The target is a DUF2691 domain-containing protein from Paenibacillus, and the sequence used here may be just one domain of it.

Target sequence: MKRGISFLLPDPYGTPLADLLSPVELTAYNWLVDGVESYVLEEDGLGPPLFQNPDEMTDGGRFKERIGTGRHYLIFVDIKAFPAGSTVQEVTNYEQFKACSCELALIIVDSVYAALYCKDQELLARLETNAVERGYENVVSITDDNDFRTRLAVF

The starting design, a 69-residue minibinder: SEKVERILAEVAELAEEMLDVPIGRAFRRLMSYFSRKAAAAGIVATSAEEREYRRRVLNVIYKARQRHR

Co-folded model of the target and the binder:
């Protein structure tokens, strides 16, 4: 069973969250943004935080606007998507992810190492195709047999 | 503040010695260094100031790496 995909992000360019999540209808979800270090990238370096209030739910419309404009530098990303109207629960491991309404989990570490979990197999296939077409390196499936991750969180 | 700028200059020098360390590990070590030096200097920060210090430490690391791309 495929749980997700892992890949390496390239050097910062444009709006990497919007790019990698482009197959997702972002407005169908509320987004829990937790423990992130990500910044607007300005001409002379890192600007303000991309997300001002970590640990808060962000509606899909605001999330879409936030990740879709400007230039961004992602260092740590811990983002979980819950279908609009569903119960929100803490998700820090795969068993919790599997057991609750969370449909998508995105973890980025060190600006480079990305893991993207998705329960919907058709959406996951589109996310994988998107990652390959954008030229991300080392796009591989995360499966029941190869997933040794003990936490589904950055921190 | 002049104290913060002095500490950040020290962080910048240390960042030049950590170019091959994953950025998250460099950040944790240098943020720990910054926090210790800030405490020793009597700096008390609000939550907003702590977020700004994290951004500034990361910016120092980012710039060091950009210089050696």
């Amino acid at each position: 069973m495929k749980r997700g995909i892992s890949f390496l992000l390239p050097d910062p360019y444009g709006t990497p969250l919007a790019d990698l999540l482009s197959p997702v209808e972002l407005t169908a979800y509320n987004w829990l943004v937790d423990g992130v270090e990500s910044y607007v990238l300005e001409e002379d370096g890192l600007g303000p935080p991309l997300f001002q209030n970590p640990d808060e739910m962000t509606d899909g419309g605001r999330f879409k606007e936030r990740i879709g404009t400007g230039r961004h530098y992602l260092i740590f990303v811990d983002i979980k998507a819950f279908p609009a109207g569903s119960t929100v629960q803490e998700v820090t491991n795969y068993e919790q992810f599997k057991a609750c309404s969370c449909e998508l989990a995105l973890i980025i570490v060190d600006s480079v190492y990305a893991a993207l979990y998705c329960k919907d197999q058709e959406l996951l296939a589109r996310l994988e195709t998107n990652a390959v077409e954008r030229g991300y390196e080392n796009v591989v499936s995360i499966t029941d047999d190869n997933d040794f991750r003990t936490r589904l969180a950055v921190f | 503040s002049e104290k913060v700028e002095r500490i950040l200059a020290e962080v910048a020098e240390l960042a030049e010695e950590m170019l091959d360390v994953p950025i998250g590990r460099a950040f944790r070590r240098l943020m720990s260094y910054f926090s210790r030096k800030a405490a020793a200097a009597g700096i008390v920060a609000t939550s907003a100031e702590e977020r700004e210090y994290r951004r500034r430490v990361l910016n120092v690391i980012y710039k060091a790496r950009q210089r050696h791309r």

The site combines strand residues, including the target's Glu37, Tyr39, Tyr73 and Ile75, with loops around Leu46 and Asp110. The binder meets it mainly through its second and third helices. All structures and binding effects here come from computation, and none has been measured.

Every swap is made in the binder. Each mutant is built on, and compared with, the best design so far, called the template.

## Positions 24, 27 and 54

The binder's Gly24, in helix 2, makes a backbone hydrogen bond to the target's Asp110, while nearby Phe27 has no lasting contact. Arg54, in helix 3, forms a salt bridge with the target's Glu37. What happens to predicted binding with Gly24→Ala, Phe27→His and Arg54→His together?

It gets much weaker, and the mutant has no reliable bound pose. Histidine is shorter than arginine and mostly uncharged, so it probably cannot keep the salt bridge, and alanine may crowd the approach to Asp110. No single swap can be blamed.

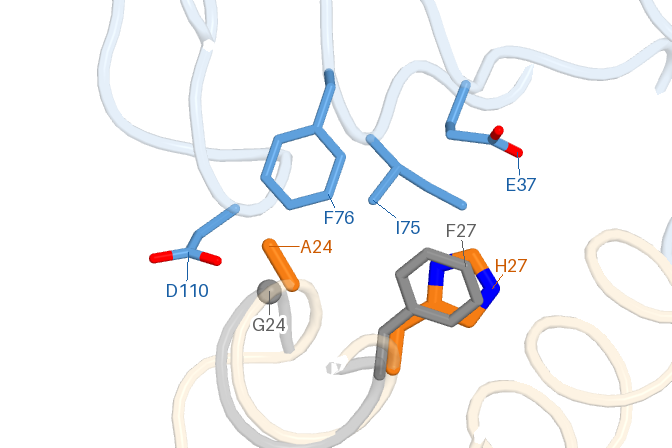
Gly24→Ala and Phe27→His are overlaid on the template's pose near the target's Glu37, Phe76 and Asp110, with old side chains gray, new ones orange and target residues blue. Throughout, dashed lines are the polar contacts of just the one model drawn; the text follows the consensus of the predictions, so the two can differ.

## Position 62

The binder's Tyr62, in helix 3, rests against the target's Leu41, Gly45, Leu46 and Tyr73. Is the Tyr62→Trp mutant a stronger binder in the model?

No, it is predicted to be weaker. Tryptophan touches the same residues, so the contacts alone do not explain the loss. Its larger double ring may fit this largely hydrophobic patch less comfortably.

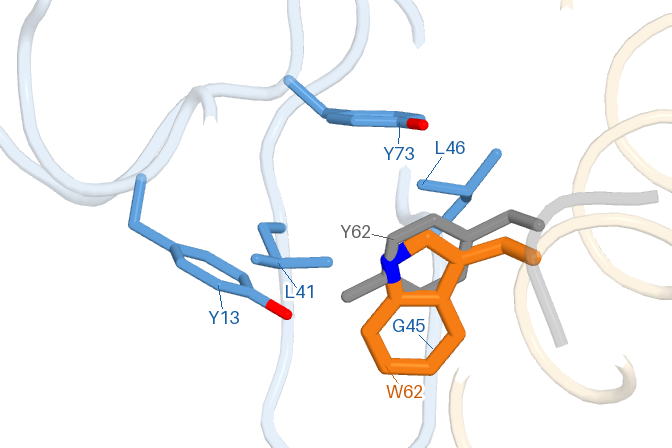
Tyr62→Trp is shown with the target's Leu41, Gly45, Leu46 and Tyr73.

## Positions 58, 59 and 69

In helix 3, Leu58 lies against the target's Glu37, Tyr39 and Ile75, and Asn59 both touches the target's Leu46 and hydrogen-bonds to its backbone. Arg69, at the binder's tail, pairs with the target's Asp11. Is a mutant with Leu58→Val, Asn59→Leu and Arg69→Lys predicted to be the better binder?

No, it is predicted to be worse. Val58 meets the target's Tyr39, Leu46 and Tyr73. Leu59 still touches Leu46, but its side chain cannot hydrogen-bond, and Lys69 does not keep the salt bridge. The binder's Phe27 reaches Glu37, while its Tyr62 loses Leu46 and its Lys63 loses a bond to the backbone of the target's Asp44. The loosened hold on that loop is a plausible cause.

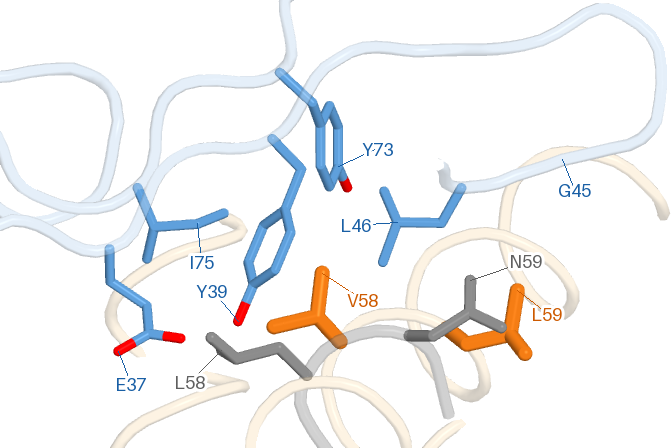
Leu58→Val and Asn59→Leu are shown with the target's Glu37, Tyr39, Leu46, Tyr73 and Ile75.

## Positions 24, 62 and 63

The binder's Gly24 bonds to the target's Asp110, Tyr62 covers the patch around Leu41 and Tyr73, and Lys63 bonds to the backbone of Asp44. What does the model expect if we go with Gly24→Asp, Tyr62→Met and Lys63→Gln?

Binding gets far weaker, and no trustworthy pose emerges. The new aspartate would bring a negative charge close to Asp110, methionine gives up the flat aromatic ring, and glutamine removes a positive charge near Asp44. Any of these could contribute.

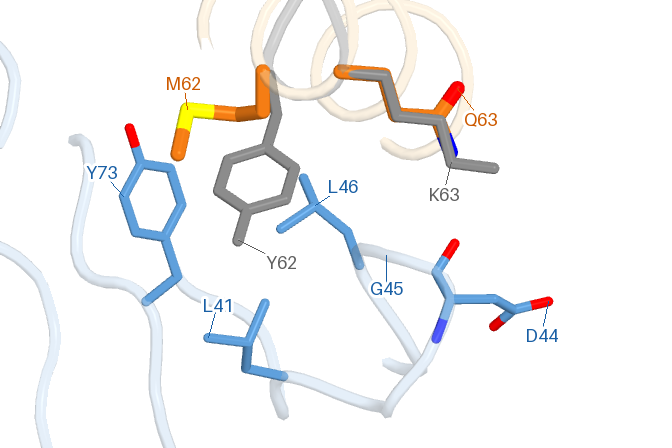
Tyr62→Met and Lys63→Gln are overlaid on the template's pose beside the target's Leu41, Asp44, Leu46 and Tyr73.

## Position 66

The binder's Gln66, late in helix 3, makes no consistent contact with the target. Does Gln66→Met give a stronger binder?

Yes, it is predicted to be stronger, and this mutant becomes the template. Met66 makes no consistent contact either, so the interface does not explain the gain. Methionine suits helices and might steady the binder itself, but that is a guess.

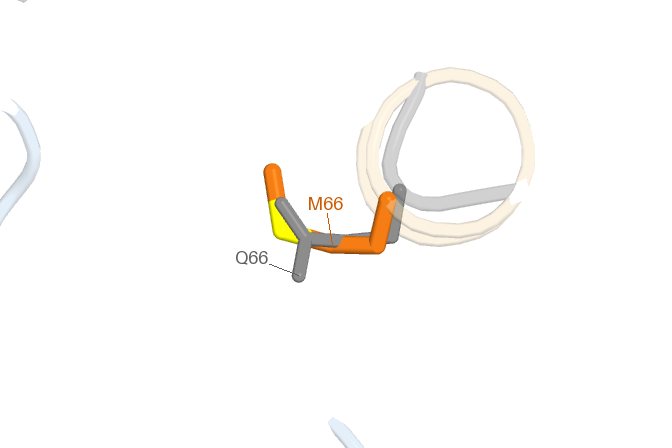
Gln66→Met is shown with no target residue near enough to draw.

## Position 23

The binder's Ile23, in helix 2, nestles against the target's Tyr73, Ile75 and Asp110. Is the Ile23→Val mutant predicted to be the better binder?

No, it is predicted to be comparable, and the template keeps isoleucine. Valine, one carbon smaller, retains only the contact with Asp110. The extra reach to Tyr73 and Ile75 seems to add little.

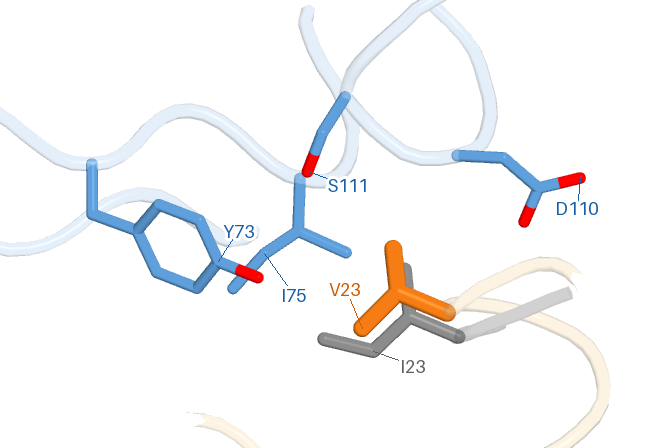
Ile23→Val is shown with the target's Tyr73, Ile75 and Asp110.

## Positions 51, 58 and 62

Along helix 3, Arg51 has no stable partner, Leu58 touches the target's Glu37, Tyr39 and Ile75, and Tyr62 sits on the patch around Leu41 and Tyr73. What happens to predicted binding with Arg51→Gln, Leu58→Ala and Tyr62→Phe?

It improves, and all three swaps enter the template. Gln51 reaches the target's Pro49, Ala58 touches only Tyr39, and Phe62 keeps the tyrosine's contacts without its hydroxyl. In helix 2, Phe27 now meets the target's Glu37, and Arg28 meets Phe76 and Phe155. A smaller residue at 58 may let the helices settle closer, and phenylalanine may suit the hydrophobic patch, but this mutant cannot separate those effects.

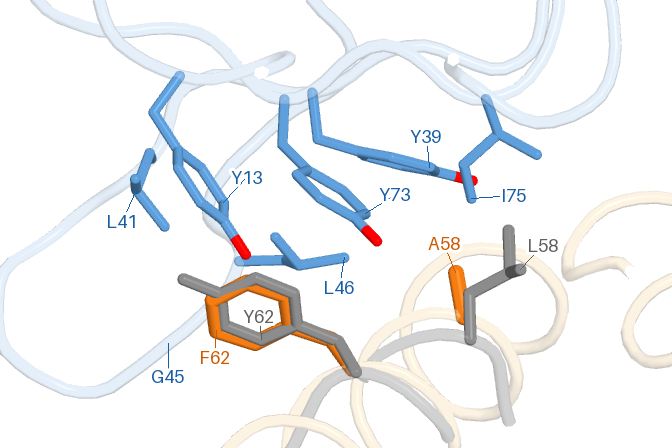
Tyr62→Phe and Leu58→Ala are shown with the target's Tyr39, Leu41, Leu46, Tyr73 and Ile75.

## Position 59

The binder's Asn59 lies against the target's Leu46 and hydrogen-bonds to its backbone. Is the Asn59→Gln mutant a stronger binder?

No, the prediction is for weaker binding. Glutamine keeps both interactions and also touches the target's Gly45, but the binder's Arg55 loses contact with Gly47. The same amide on a longer arm may hold the loop in a less favorable position.

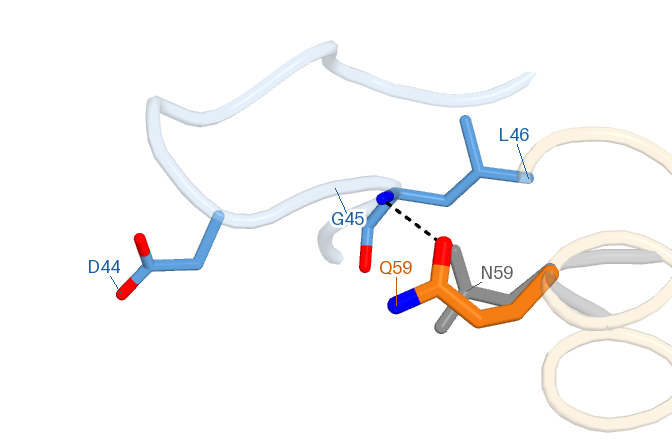
Asn59→Gln is shown with the target's Asp44, Gly45 and Leu46.

## Position 25

The binder's Arg25, in helix 2, only grazes the target's Asp110. Is Arg25→Glu predicted to make the better binder?

No, the two are predicted to be comparable, so arginine stays. Glutamate also just brushes Asp110. Since reversing the charge matters so little, this side chain probably lies mostly in solvent.

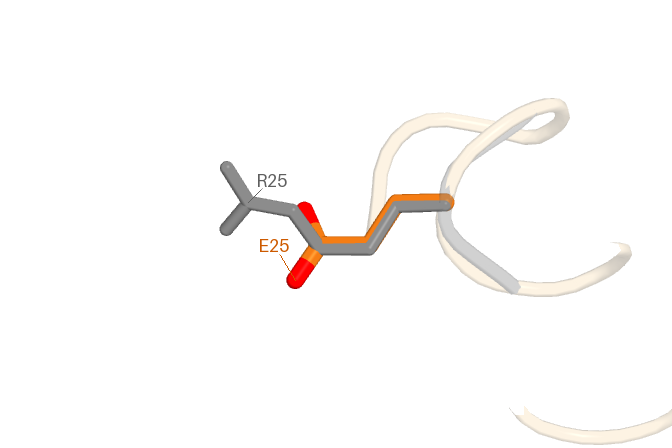
Arg25→Glu is shown with no target residue within drawing range.

## Position 24

The binder's Gly24 offers its backbone for a hydrogen bond to the target's Asp110. What happens to modelled binding if we go with Gly24→Pro?

It gets much weaker. Proline presses against the target's Phe76, Asp110 and Ser111, but the hydrogen bond is gone. Proline has no backbone NH to donate, and its ring likely crowds a spot where glycine allows a close approach.

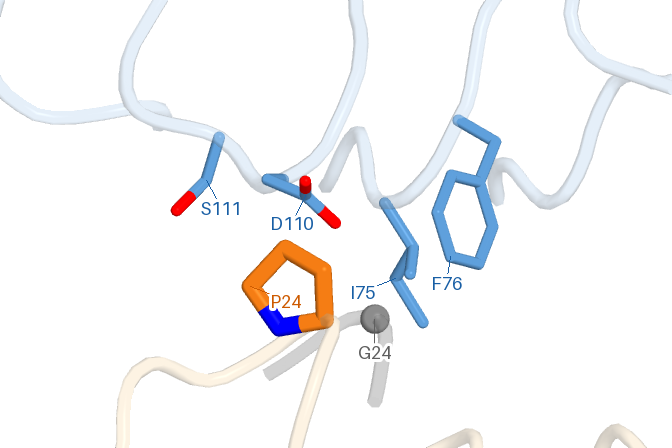
Gly24→Pro is shown with the target's Phe76, Asp110 and Ser111.

## Position 59 again

The template's Asn59 still touches the target's Leu46 and bonds to its backbone. Does Asn59→Tyr make a stronger binder?

No, it is predicted to be far weaker. Tyrosine lies against the target's Gly45 and Leu46 without the hydrogen bond. The binder's Arg55 also loses Gly47, and its Lys63 loses the bond to Asp44. The bulky ring appears to disturb the fit along the loop, which seems to need a short polar side chain here.

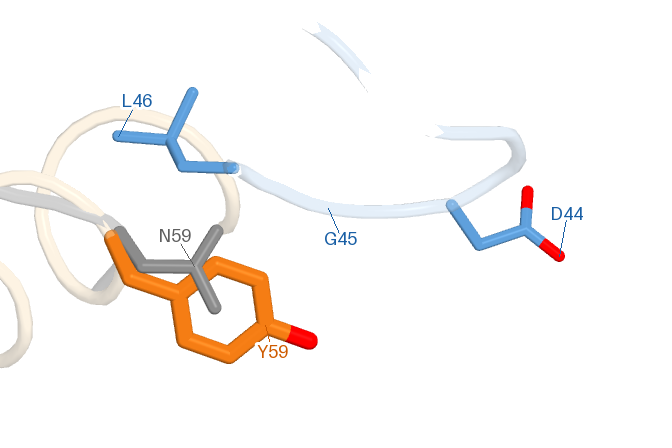
Asn59→Tyr is shown with the target's Asp44, Gly45 and Leu46.

## Positions 51, 55 and 62

The binder's Gln51 touches the target's Pro49, and Phe62 covers the patch around Leu41 and Tyr73. Between them, Arg55 lies along the target's Tyr39 and Gly47, with hydrogen bonds to Tyr39 and the Leu46 backbone. Is a mutant with Gln51→Phe, Arg55→Ser and Phe62→Ile predicted to be the better binder?

No, it is predicted to be far worse, with no dependable pose. Serine is probably too short to span strand and loop as arginine does, and branched isoleucine may be a poor substitute for a flat ring. Each swap's share is unknown.

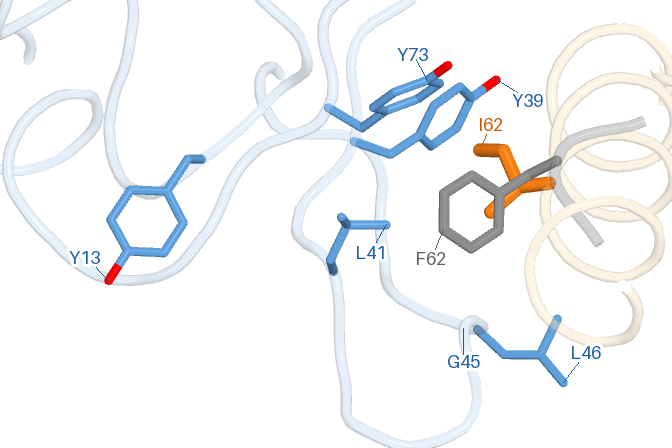
Phe62→Ile is shown with the target's Leu41, Gly45, Leu46 and Tyr73.

## Position 58

The binder's Ala58 rests its methyl group on the target's Tyr39. What happens to predicted binding with Ala58→Gly?

It gets weaker. Glycine loses Tyr39 and makes only faint contact with Leu46, while the binder's Ile23 comes away from the target's Tyr73 and Asp110. The methyl group probably fills a small space, and glycine also tends to destabilize the middle of a helix.

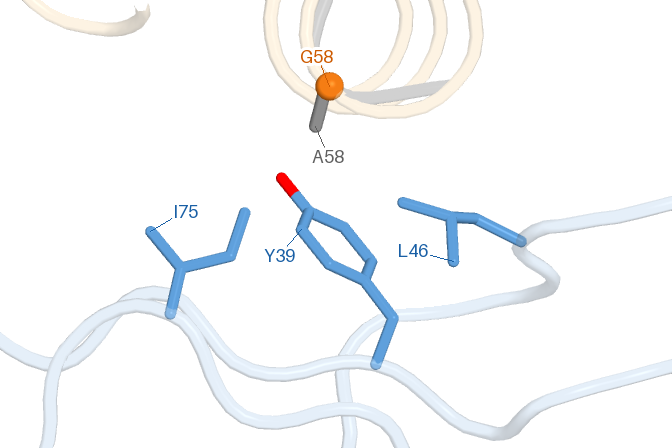
Ala58→Gly is shown with the target's Tyr39, Leu46 and Ile75.

## Position 28

The binder's Arg28, in helix 2, leans on the target's Phe76 and Phe155. Is the Arg28→Leu mutant a stronger binder?

Yes, it is computed to be stronger, and it becomes the template. Leucine keeps both partners, although the binder's Ile23 loses touch with the target's Ile75. A compact hydrophobic side chain likely suits these rings better than a long, flexible one whose charge needs water.

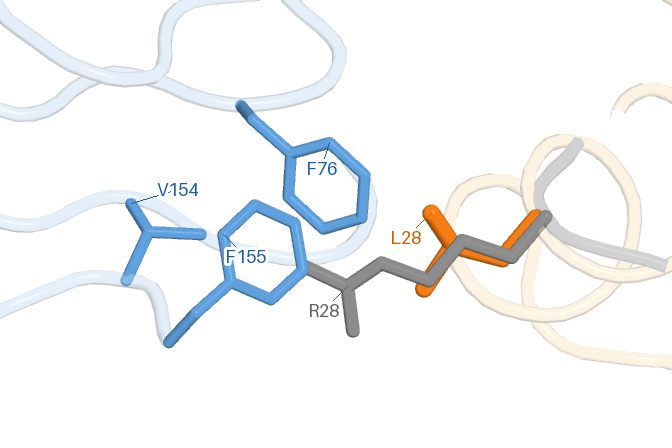
Arg28→Leu is shown with the target's Phe76, Val154 and Phe155.

## Position 58 again

The template's Ala58 touches just the target's Tyr39. Is the Ala58→Phe mutant predicted to be the better binder?

No, it is predicted to be worse. Phenylalanine reaches the target's Glu37, Tyr39 and Ile75, as leucine once did, but the contacts of helix 2 change. The binder's Ile23 gains a backbone bond to Asp110 and loses Tyr73, while Pro22 loses its contact with Asp110 and Arg25 its backbone bond there. The ring may act as a wedge, adding local contact at the expense of the wider fit.

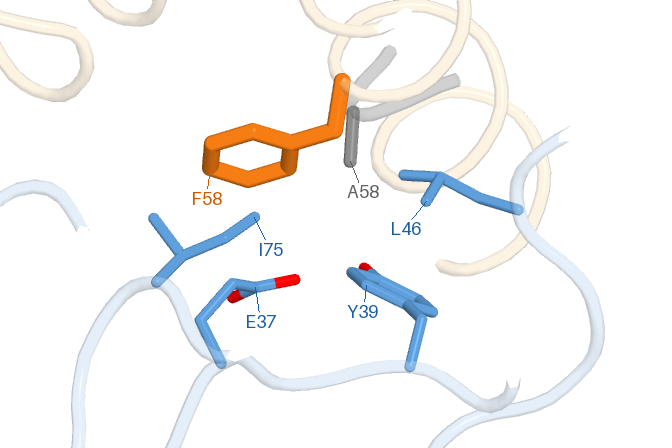
Ala58→Phe is shown with the target's Glu37, Tyr39, Leu46 and Ile75.

## Position 51

The binder's Gln51 now hydrogen-bonds to the target's Tyr39 as well as touching Pro49. What happens in the model if we go back to the original residue with Gln51→Arg?

Binding is roughly unchanged, and the template keeps glutamine. Arginine holds neither contact, so both appear dispensable. This suggests that the earlier gain from the triple mutant owes more to Leu58→Ala, Tyr62→Phe or both.

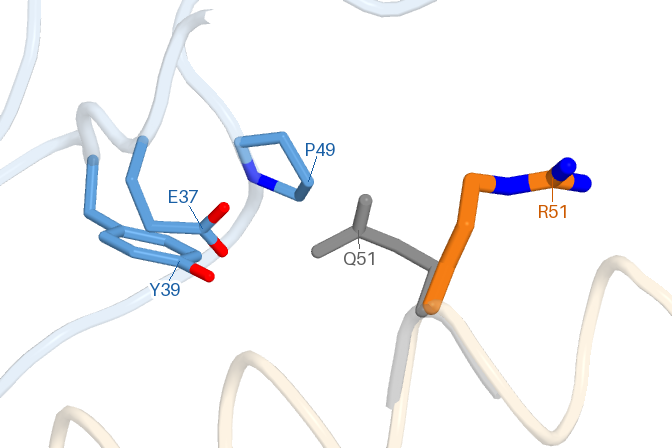
Gln51→Arg is shown with the target's Glu37, Tyr39 and Pro49.

## Positions 23, 24 and 51

The binder's Ile23 touches the target's Tyr73 and Asp110, Gly24 makes its backbone bond to Asp110, and Gln51 meets Tyr39 and Pro49. Do Ile23→Glu, Gly24→Val and Gln51→Leu together give a stronger binder?

No, the predicted binding is far weaker, despite new contacts. Glu23 hydrogen-bonds to the target's Tyr73, Ser111 and, through its backbone, Asp110, and touches Ile75. Val24 keeps the backbone bond and meets Phe76 and Phe155, while Leu51 finds no steady partner. The binder's Pro22 and Arg25 lose their hold on Asp110, and its Leu28 loses Phe76. A partly buried negative charge beside Asp110 and extra bulk at 24 are likely liabilities, though neither is tested alone.

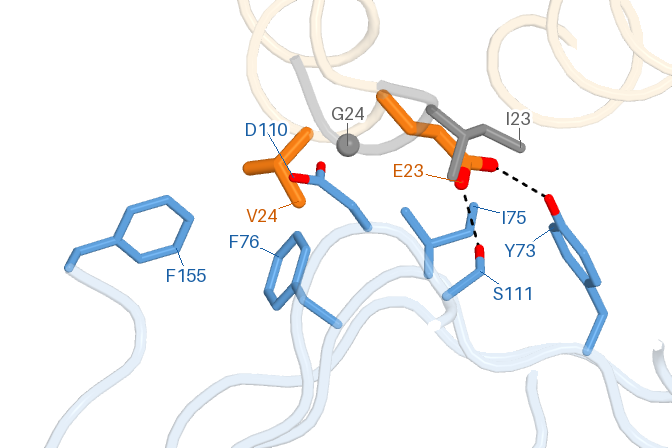
Ile23→Glu and Gly24→Val are shown with the target's Tyr73, Phe76, Asp110, Ser111 and Phe155.

## The overall best design

The best design carries Arg28→Leu, Arg51→Gln, Leu58→Ala, Tyr62→Phe and Gln66→Met. It is predicted to bind far better than the start, with a confidently modelled interface.

Its sequence: SEKVERILAEVAELAEEMLDVPIGRAFLRLMSYFSRKAAAAGIVATSAEEQEYRRRVANVIFKARMRHR

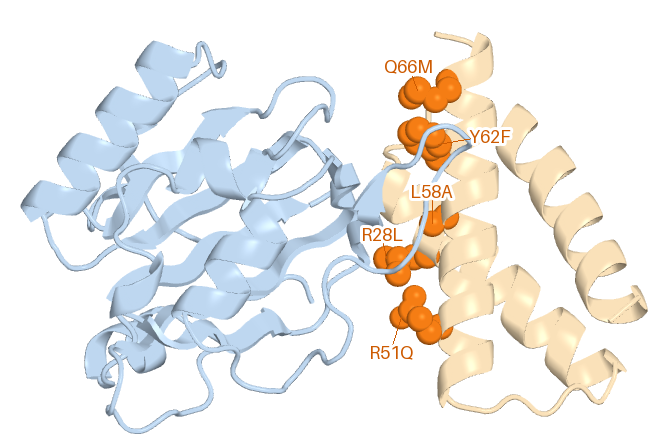
The final complex is shown with the target pale blue, the binder pale orange and the side chains that differ from the start as orange spheres.

## What does this target want from a binder?

In helix 2, the predictions favor glycine at 24, with its backbone bonded to the target's Asp110. Every mutant that replaces it fares far worse, although only proline is tested alone. They also favor hydrophobic leucine over arginine at 28, against the target's Phe76 and Phe155. Either isoleucine or valine serves at 23.

In helix 3, they favor a small side chain at 58, where alanine on the target's Tyr39 beats both glycine and phenylalanine. Position 59 prefers short, polar asparagine for the Leu46 backbone, and 62 a single aromatic ring for the patch around Leu41 and Tyr73. Arg54, Arg55 and Lys63 supply polar links to the target's Glu37, Tyr39 and the loop around Leu46, and seem worth keeping, though each is changed only alongside other swaps. Positions 25 and 51 tolerate the alternatives tried singly, and methionine is favored at 66 for no visible reason.

The predictions argue against bulk at 24, 58 and 59, tryptophan at 62, and probably acidic side chains at 23 and 24. At this site they favor a close fit of both helices over extra contacts from any one residue.